# Reading an antibody interface on a SlyX helix

The target is the protein SlyX homolog from Vibrio vulnificus. Its site is a helical, largely acidic surface with a small hydrophobic center, and the binder is an antibody Fv.

Target sequence: MTEKTIALLENRINDLECQVAFQEQTIEELNDALTQQQLLIAKMQDQMKYVVGKMKNMDSSNMVDPAKEPPPPHY

Starting design: VH: EVQLLESGGGLVQPGGSLRLSCAASGFTFSSYIMSWVRQAPGKGLEWVSSILHSGRTIYYADSVKGRFTISRDNSKNTLYLQMNSLRAEDTAVYYCARIYFSARRRIFLIDVWGQGTTVTVSS VL: QAVLTQPASLSASPGASASLTCTLRSGINVGRRTIYWYQQKPGSPPQYLLRYKNDFDKQQGSGVPSRFSGSKDASANAGILLISGLQSEDEADYYCMISRGLVFVFGGGTKLTVL

A model of the two together, with the target as the first chain:
């Protein structure tokens, strides 16, 4: 192997290490974004359960049992 | 002594072209990632483009994709920026920048800046 | 919403301290990021000051006085550049930066005036 060939291979290895580091950072950022979206979805689901519960209580008979009324979702 | 010296700036009409050069000295040029960063008059810093060690892997800001081409010649220790279809918003001082990279610590540091070359895009 | 937000200006007296903030956009966690800081004086290119990720992963730039230091305010999702013992030569523009690989994002910069 010539010194020129070794230098070209070292440059390619350096490029690949940089690309791997970039890809690893991107994966972490996507994982963080996914985690934030999952938290938002859970919050929205809790809010929907509360709204649906209110709508069911509005359609219920005149005697609403307080023990069956769902609590307000945590915001 | 590590030095980056830009050249090729000037006055150009919208739609025109310019080619910037950056002569590097005092370090092993092929061992460093290189970038262009610009600064419009009275404004902040904006990253333009980066090119990895071999010249094969390249990144562009969305504002310049399709119009600007970064390249490097490791045998001449020179970084280039070909700017086509220039617009008024491309008016800026263009800095050549050297990137210190560490994979282990995930450091992407602009550690050396050139003096800049001024590009003015005006009718 | 801008990725990095810095106040446009800040004034402080000689000998006092200045605390320059760099607030990251919601959805980007300051705790996971290295914050890079640059100083730019009129007519000159920027110069690297320091980087800060945490107390075990930080670096002062070459020749940068120890009165410059980095930190974070997790509750504000912000990086902080602290300059103590302000001197007239500290009057400059200060930029924060984060990297996503080789895509660099700068804050808008803070003009520090030393009166």
């Amino acid at each position: 192997m010539t010194e020129k060939t070794i230098a070209l291979l070292e440059n390619r290895i350096n490029d690949l290490e940089c690309q791997v580091a970039f890809q690893e950072q991107t994966i972490e950022e996507l994982n963080d974004a996914l985690t934030q979206q999952q938290l938002l979805i859970a919050k929205m689901q809790d809010q929907m359960k509360y709204v649906v519960g209110k709508m069911k209580n509005m359609d219920s008979s005149n005697m609403v049992d307080p023990a069956k009324e769902p609590p307000p979702p945590h915001y | 002594e590590v030095q980056l010296l830009e050249s090729g700036g000037g006055l150009v009409q919208p739609g025109g072209s310019l080619r910037l050069s950056c002569a590097a000295s005092g370090f092993t040029f092929s061992s460093y990632i290189m970038s262009w960063v610009r600064q419009a008059p009275g404004k902040g810093l904006e990253w333009v483009s980066s090119i990895l060690h071999s010249g094969r892997t390249i990144y562009y800001a969305d504002s310049v994709k399709g119009r600007f081409t970064i390249s490097r010649d490791n045998s001449k220790n020179t970084l280039y920026l070909q700017m086509n279809s220039l617009r008024a918003e491309d008016t800026a001082v263009y800095y050549c920048a050297r990137i210190y990279f560490s994979a282990r610590r995930r450091i992407f540091l602009i550690d050396v800046w050139g003096q800049g070359t001024t590009v003015t895009v005006s009718s | 919403q801008a990725v990095l937000t810095q106040p446009a200006s800040l004034s402080a007296s000689p000998g006092a301290s200045a605390s320059l903030t760099c607030t990251l956009r919601s959805g980007i966690n300051v705790g996971r990021r290295t914050i890079y800081w640059y100083q730019q004086k009129p007519g000159s290119p920027p110069q690297y000051l320091l980087r800060y990720k945490n107390d075990f992963d930080k670096q002062q730039g070459s020749g940068v006085p120890s009165r410059f230091s980095g930190s974070k305010d997790a509750s504000a999702n912000a990086g902080i550049l602290l300059i103590s013992g302000l001197q007239s030569e500290d009057e400059a523009d200060y930029y924060c930066m984060i990297s996503r690989g080789l895509v660099f994002v700068f804050g808008g910069g803070t003009k520090l005036t030393v009166l």

Numbering is sequential along each chain. Target C18, A21 and F22 form the center, with D15 toward one end and E24, E28, E29 and D32 toward the other. All structures and outcomes here come from computational prediction, not measurement. Each step edits the reference, the best design so far, and only a higher-ranking design replaces it.

## Step 1

Problem: What do heavy-chain R56D and F108H with light-chain R32K achieve?

Solution: The rank barely moves. Aspartate removes a positive charge near target R12, histidine meets F22, and lysine keeps the D32 salt bridge. Packing lost elsewhere on target C18 and F22 may offset any benefit.

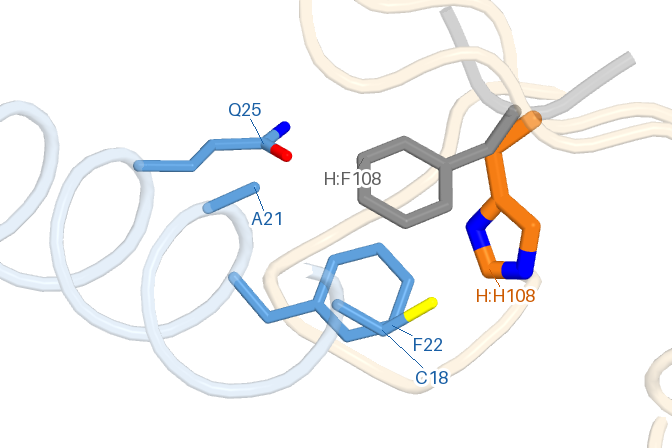
Heavy-chain F108H, with the old side chain gray, the new one orange, and target C18, A21, F22 and Q25 blue. Each close-up shows one of several predicted models, with close polar atoms joined by dashes; only those that persist from model to model count as bonds in the text.

## Step 2

Problem: How does light-chain R100Y fare alone?

Solution: It ranks slightly lower. Tyrosine cannot reproduce arginine's salt bridge to target E29, a plausible cost, though its placement is uncertain.

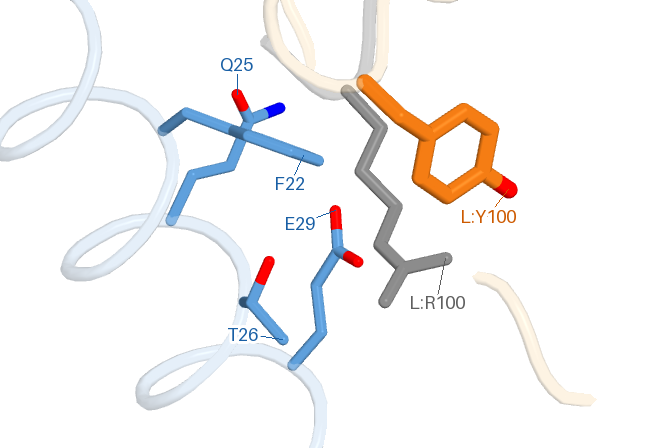
Light-chain R100Y near target Q25 and E29.

## Step 3

Problem: What about heavy-chain Y59V with light-chain S99A and R100I?

Solution: The design ranks about level. The old residues contact target F22, Q25 and E29, respectively. No reliable pose explains why giving up an aromatic ring and a salt bridge is tolerated.

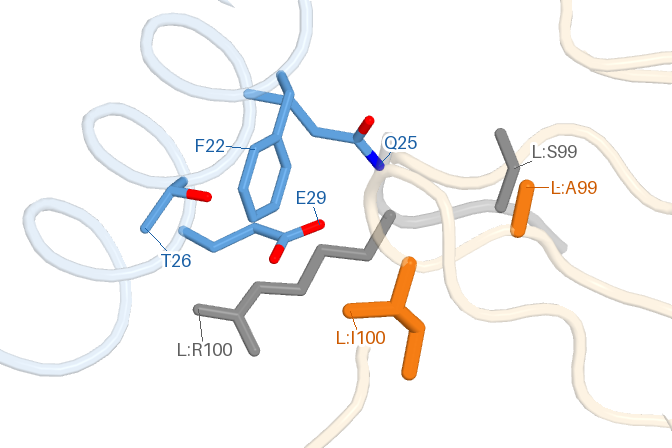
Light-chain R100I and S99A near target Q25 and E29.

## Step 4

Problem: Where does heavy-chain H53K land with light-chain R32T and R100K?

Solution: It ranks lower. Histidine's side-chain hydrogen bond to target D15 goes, and threonine cannot form the salt bridge to D32. Either loss could matter, but the new geometry is unresolved.

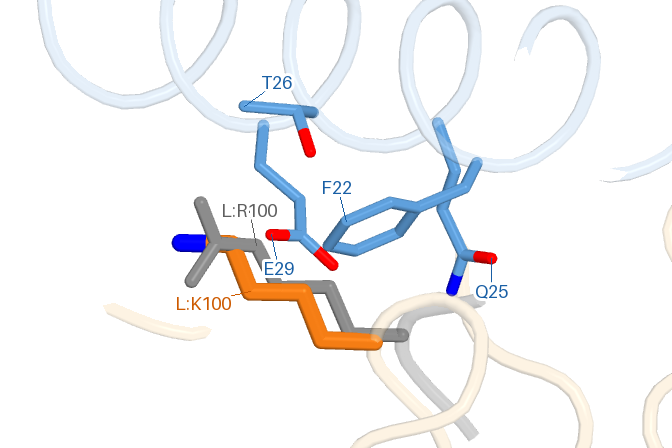
Light-chain R100K beside target Q25 and E29.

## Step 5

Problem: What follows from heavy-chain R56D and T57H with light-chain G101A?

Solution: This combination ranks lower. In the reference, threonine rests against target Q19 and glycine makes a backbone hydrogen bond to Q25. Larger residues might crowd these spots, though no dependable structure confirms it.

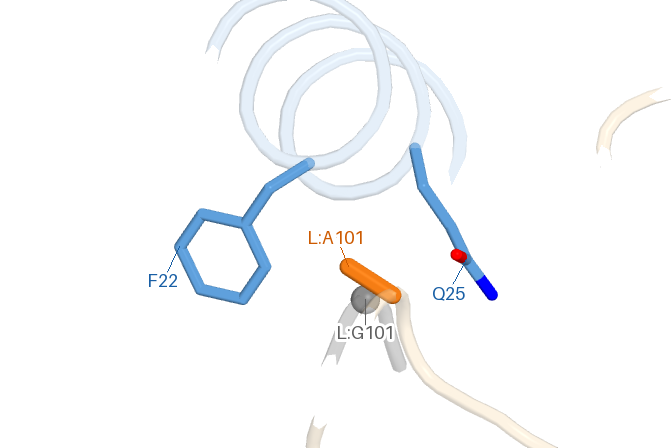
Light-chain G101A beside target F22 and Q25.

## Step 6

Problem: How do heavy-chain H53Y and R106K with light-chain R33Y compare?

Solution: They rank higher and enter the reference. Heavy-chain Y53 keeps the backbone hydrogen bond to target D15 and spreads its larger ring across N11, N14 and D15. Lysine bridges only to target E28, while light-chain Y33 trades the E29 salt bridge for a hydrogen bond. Broader packing may help, but no edit is isolated.

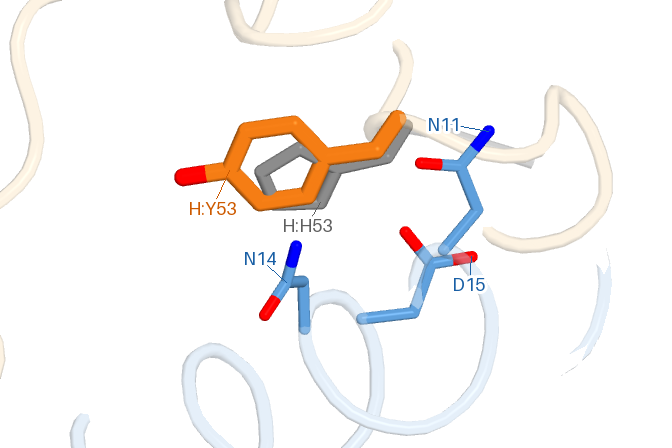
Heavy-chain H53Y with target N11, N14 and D15.

## Step 7

Problem: What happens with heavy-chain Y53H plus light-chain R32K and Y33R?

Solution: The result ranks lower. Histidine gives up target N11, and heavy-chain K106 loses its E28 salt bridge. Both new light-chain residues pair with target acids, D32 and E29, apparently without compensating.

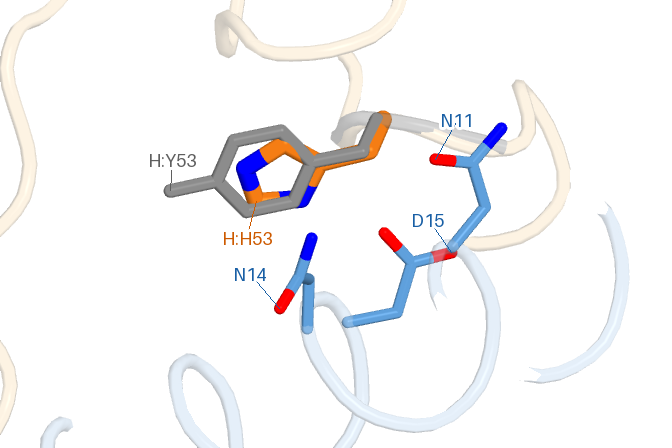
Heavy-chain Y53H with target N11, N14 and D15.

## Step 8

Problem: And heavy-chain Y53H and A103W with light-chain R32Y?

Solution: They rank far lower. Bulky tryptophan replaces an alanine that only grazes target A21, and tyrosine removes the charge paired with D32. Crowding and lost attraction are possible causes, but the pose is uncertain.

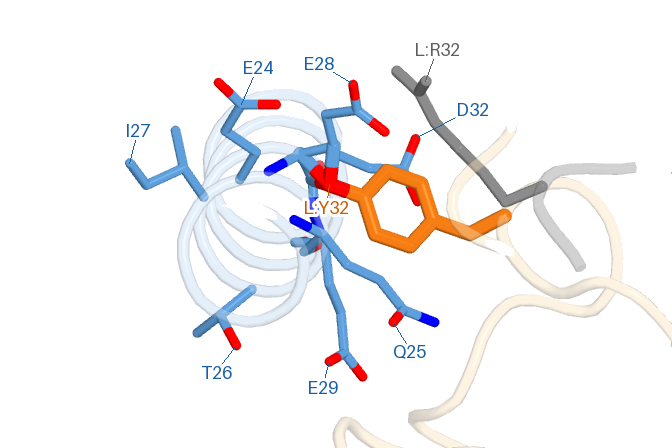
Light-chain R32Y near target E28, E29 and D32.

## Step 9

Problem: What comes of heavy-chain Y53R, F101V and F108R?

Solution: The design falls far lower. Three rings disappear, including heavy-chain F101, which covers target E17, C18 and A21. Without a trustworthy pose, we can only suspect lost packing or a charge ill suited to the hydrophobic center.

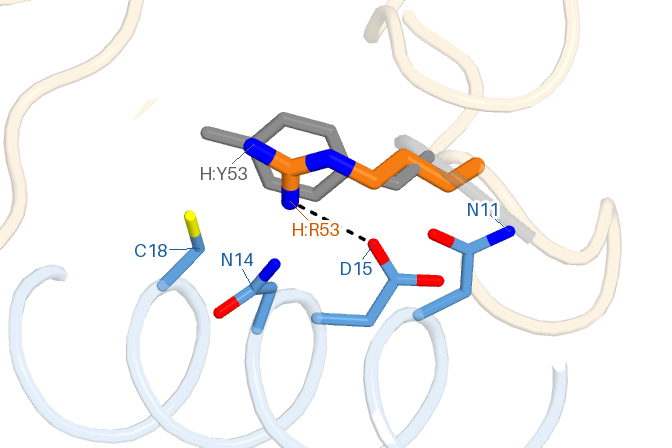
Heavy-chain Y53R near target N11, N14 and D15.

## Step 10

Problem: How do heavy-chain F101M, K106Y and F108L fare?

Solution: They rank slightly lower. Methionine and leucine keep nonpolar contact with the center, both reaching target F22. Tyrosine lies against target A21 and Q25 but forfeits the E28 salt bridge, which may contribute to the slip.

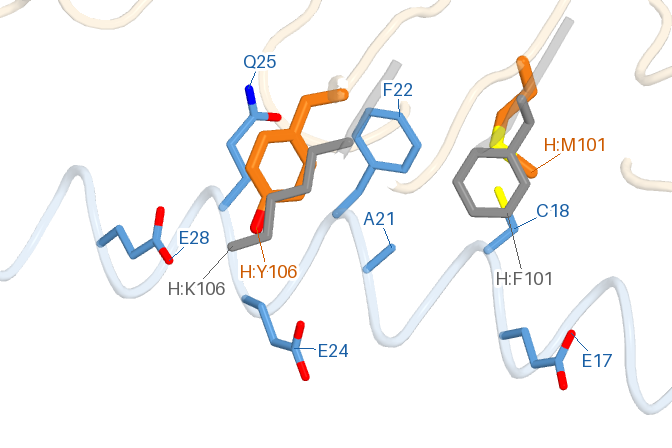
Heavy-chain K106Y and F101M with target C18, A21, F22 and E28.

## Step 11

Problem: What does heavy-chain S54Y do alongside light-chain Y33K and R100K?

Solution: The trio ranks far lower. Serine hydrogen-bonds to target D15 through both backbone and side chain, an arrangement tyrosine may be too large to keep. Both partners of target E29 also change, and no clear pose separates the effects.

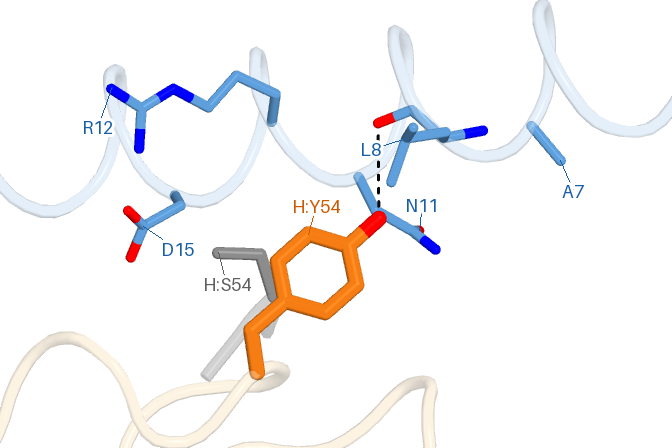
Heavy-chain S54Y near target N11, R12 and D15.

## Step 12

Problem: Where do heavy-chain I107T and light-chain L102P and F104Y leave us?

Solution: The design ranks higher, and all three carry forward. Leucine touches target C18, whereas proline sits against F22, and proline rings often pair well with aromatic faces. The other two positions make no persistent target contact before or after, but could contribute through loop shape.

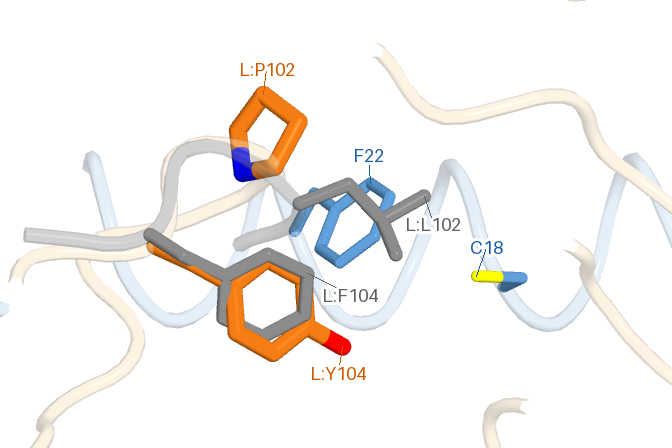
Light-chain L102P and F104Y with target C18 and F22.

## Step 13

Problem: What is the effect of heavy-chain T57N alone?

Solution: It ranks slightly higher and joins the reference. Asparagine keeps threonine's packing against target Q19 and adds hydrogen bonds to D15 and Q19, while heavy-chain Y59 gains one to Q19. An amide, able to donate and accept, seems suited to this polar patch.

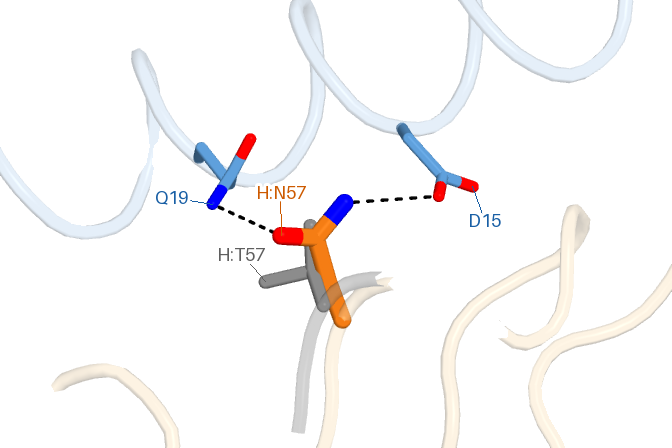
Heavy-chain T57N with target D15 and Q19.

## Step 14

Problem: What about heavy-chain S30T, F101V and K106R?

Solution: The rank is essentially unchanged. Threonine, like serine, only brushes target N11, and arginine preserves the salt bridges that lysine now makes to E24 and E28. Valine surrenders most of phenylalanine's packing, perhaps offset by heavy-chain F108 reaching target C18.

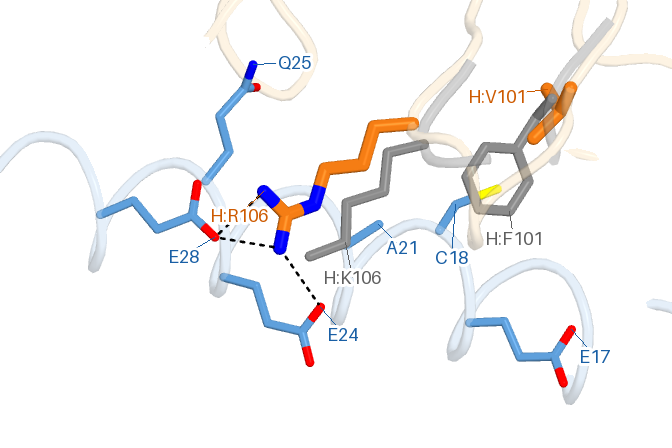
Heavy-chain K106R and F101V with target C18, A21, E24 and E28.

## Step 15

Problem: How do heavy-chain R56D and N57I with light-chain R32K compare?

Solution: They roughly tie with the reference. Isoleucine touches target D15 and Q19 without asparagine's hydrogen bonds. Relief of repulsion near target R12, and lysine's salt bridges to both E28 and D32, may balance that loss.

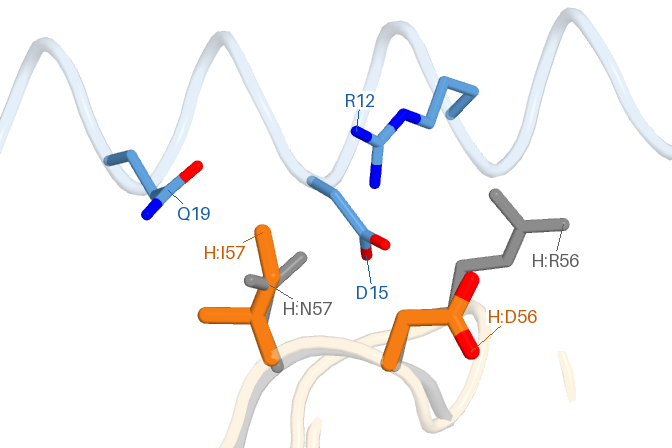
Heavy-chain N57I and R56D with target R12, D15 and Q19.

## Step 16

Problem: What does heavy-chain Y53H do by itself?

Solution: The rank holds about steady. Histidine loses target N11 but recovers a side-chain hydrogen bond to D15. This suggests that the same edit does not alone explain steps 7 and 8, although the reference has since changed.

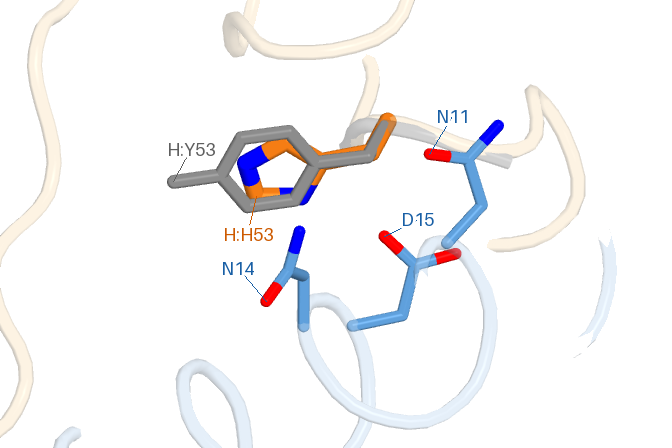
Heavy-chain Y53H beside target N11, N14 and D15.

## Step 17

Problem: And light-chain Y33R by itself?

Solution: It ranks about the same. A salt bridge replaces the hydrogen bond to target E29, so this acid appears to accept either a charged or a neutral donor.

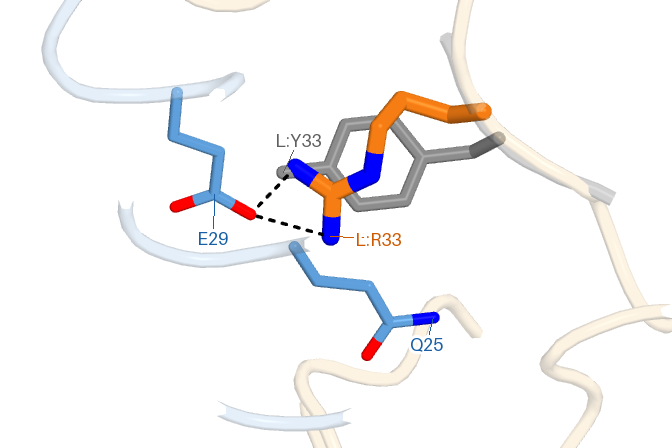
Light-chain Y33R with target Q25 and E29.

## Step 18

Problem: What results from heavy-chain F108G with light-chain S99L and R100N?

Solution: The ranking hardly shifts. Leucine retains the backbone hydrogen bond to target Q25, which needs no particular side chain. Glycine loses the packing on target F22 and asparagine the E29 salt bridge, and the contacts do not fully explain this tolerance.

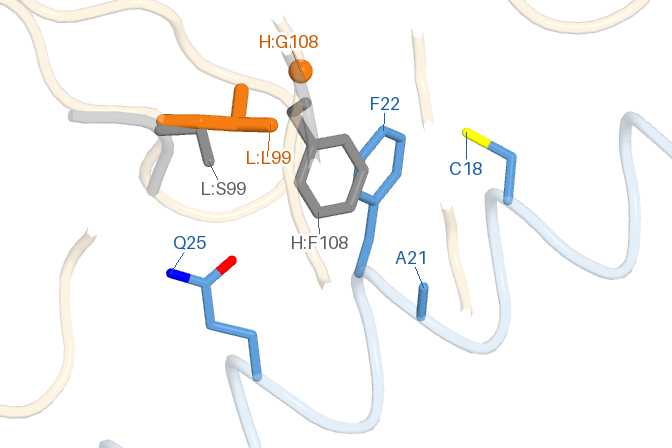
Heavy-chain F108G and light-chain S99L near target F22 and Q25.

## Step 19

Problem: How do heavy-chain Y53N and Y59R with light-chain S99R fare?

Solution: They rank far lower. Asparagine holds only a hydrogen bond to target N14, and heavy-chain positions 53 and 54 both lose their backbone bonds to D15. Heavy-chain R59 abandons target Q19 and F22. These losses probably outweigh the contacts light-chain R99 adds with target F22 and Q25.

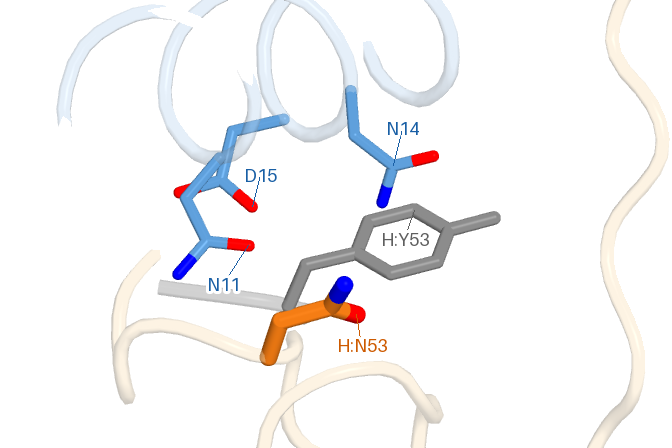
Heavy-chain Y53N with target N11, N14 and D15.

## What the target wants

The best design is the one from step 13, carrying heavy-chain H53Y, T57N, R106K and I107T and light-chain R33Y, L102P and F104Y. It ranks far higher than the start, and its interface is predicted with moderate confidence.

Final design: VH: EVQLLESGGGLVQPGGSLRLSCAASGFTFSSYIMSWVRQAPGKGLEWVSSILYSGRNIYYADSVKGRFTISRDNSKNTLYLQMNSLRAEDTAVYYCARIYFSARRKTFLIDVWGQGTTVTVSS VL: QAVLTQPASLSASPGASASLTCTLRSGINVGRYTIYWYQQKPGSPPQYLLRYKNDFDKQQGSGVPSRFSGSKDASANAGILLISGLQSEDEADYYCMISRGPVYVFGGGTKLTVL

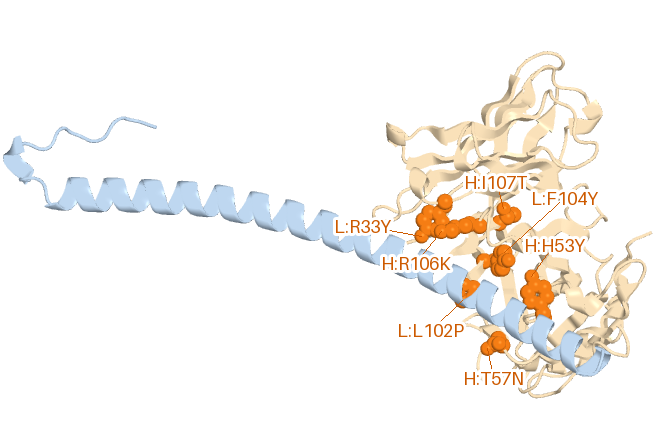
The final complex, with the target pale blue, the binder pale orange and side chains that differ from the start as orange spheres.

Around target D15 and Q19, the predictions favor a heavy-chain hydrogen-bond network: tyrosine or histidine at 53, a small serine at 54 and asparagine at 57, the only edit to rank higher alone, and only slightly.

At target C18, A21 and F22, they favor nonpolar cover, supplied by heavy-chain L52, Y59, F101 and F108 and light-chain P102. Each of those three aromatic rings is replaceable in some combination.

Along the acidic end, they favor lysine or arginine at heavy-chain 106 and light-chain 32, with tyrosine or arginine at light-chain 33. Light-chain 99 and 101 hold target Q25 through backbone hydrogen bonds.

The predictions disfavor combinations that put bulk at heavy-chain 54 or 103, remove the charge at light-chain 32, or strip several aromatic rings while adding arginine near the center. These warnings come from grouped edits, so the share of each residue remains uncertain.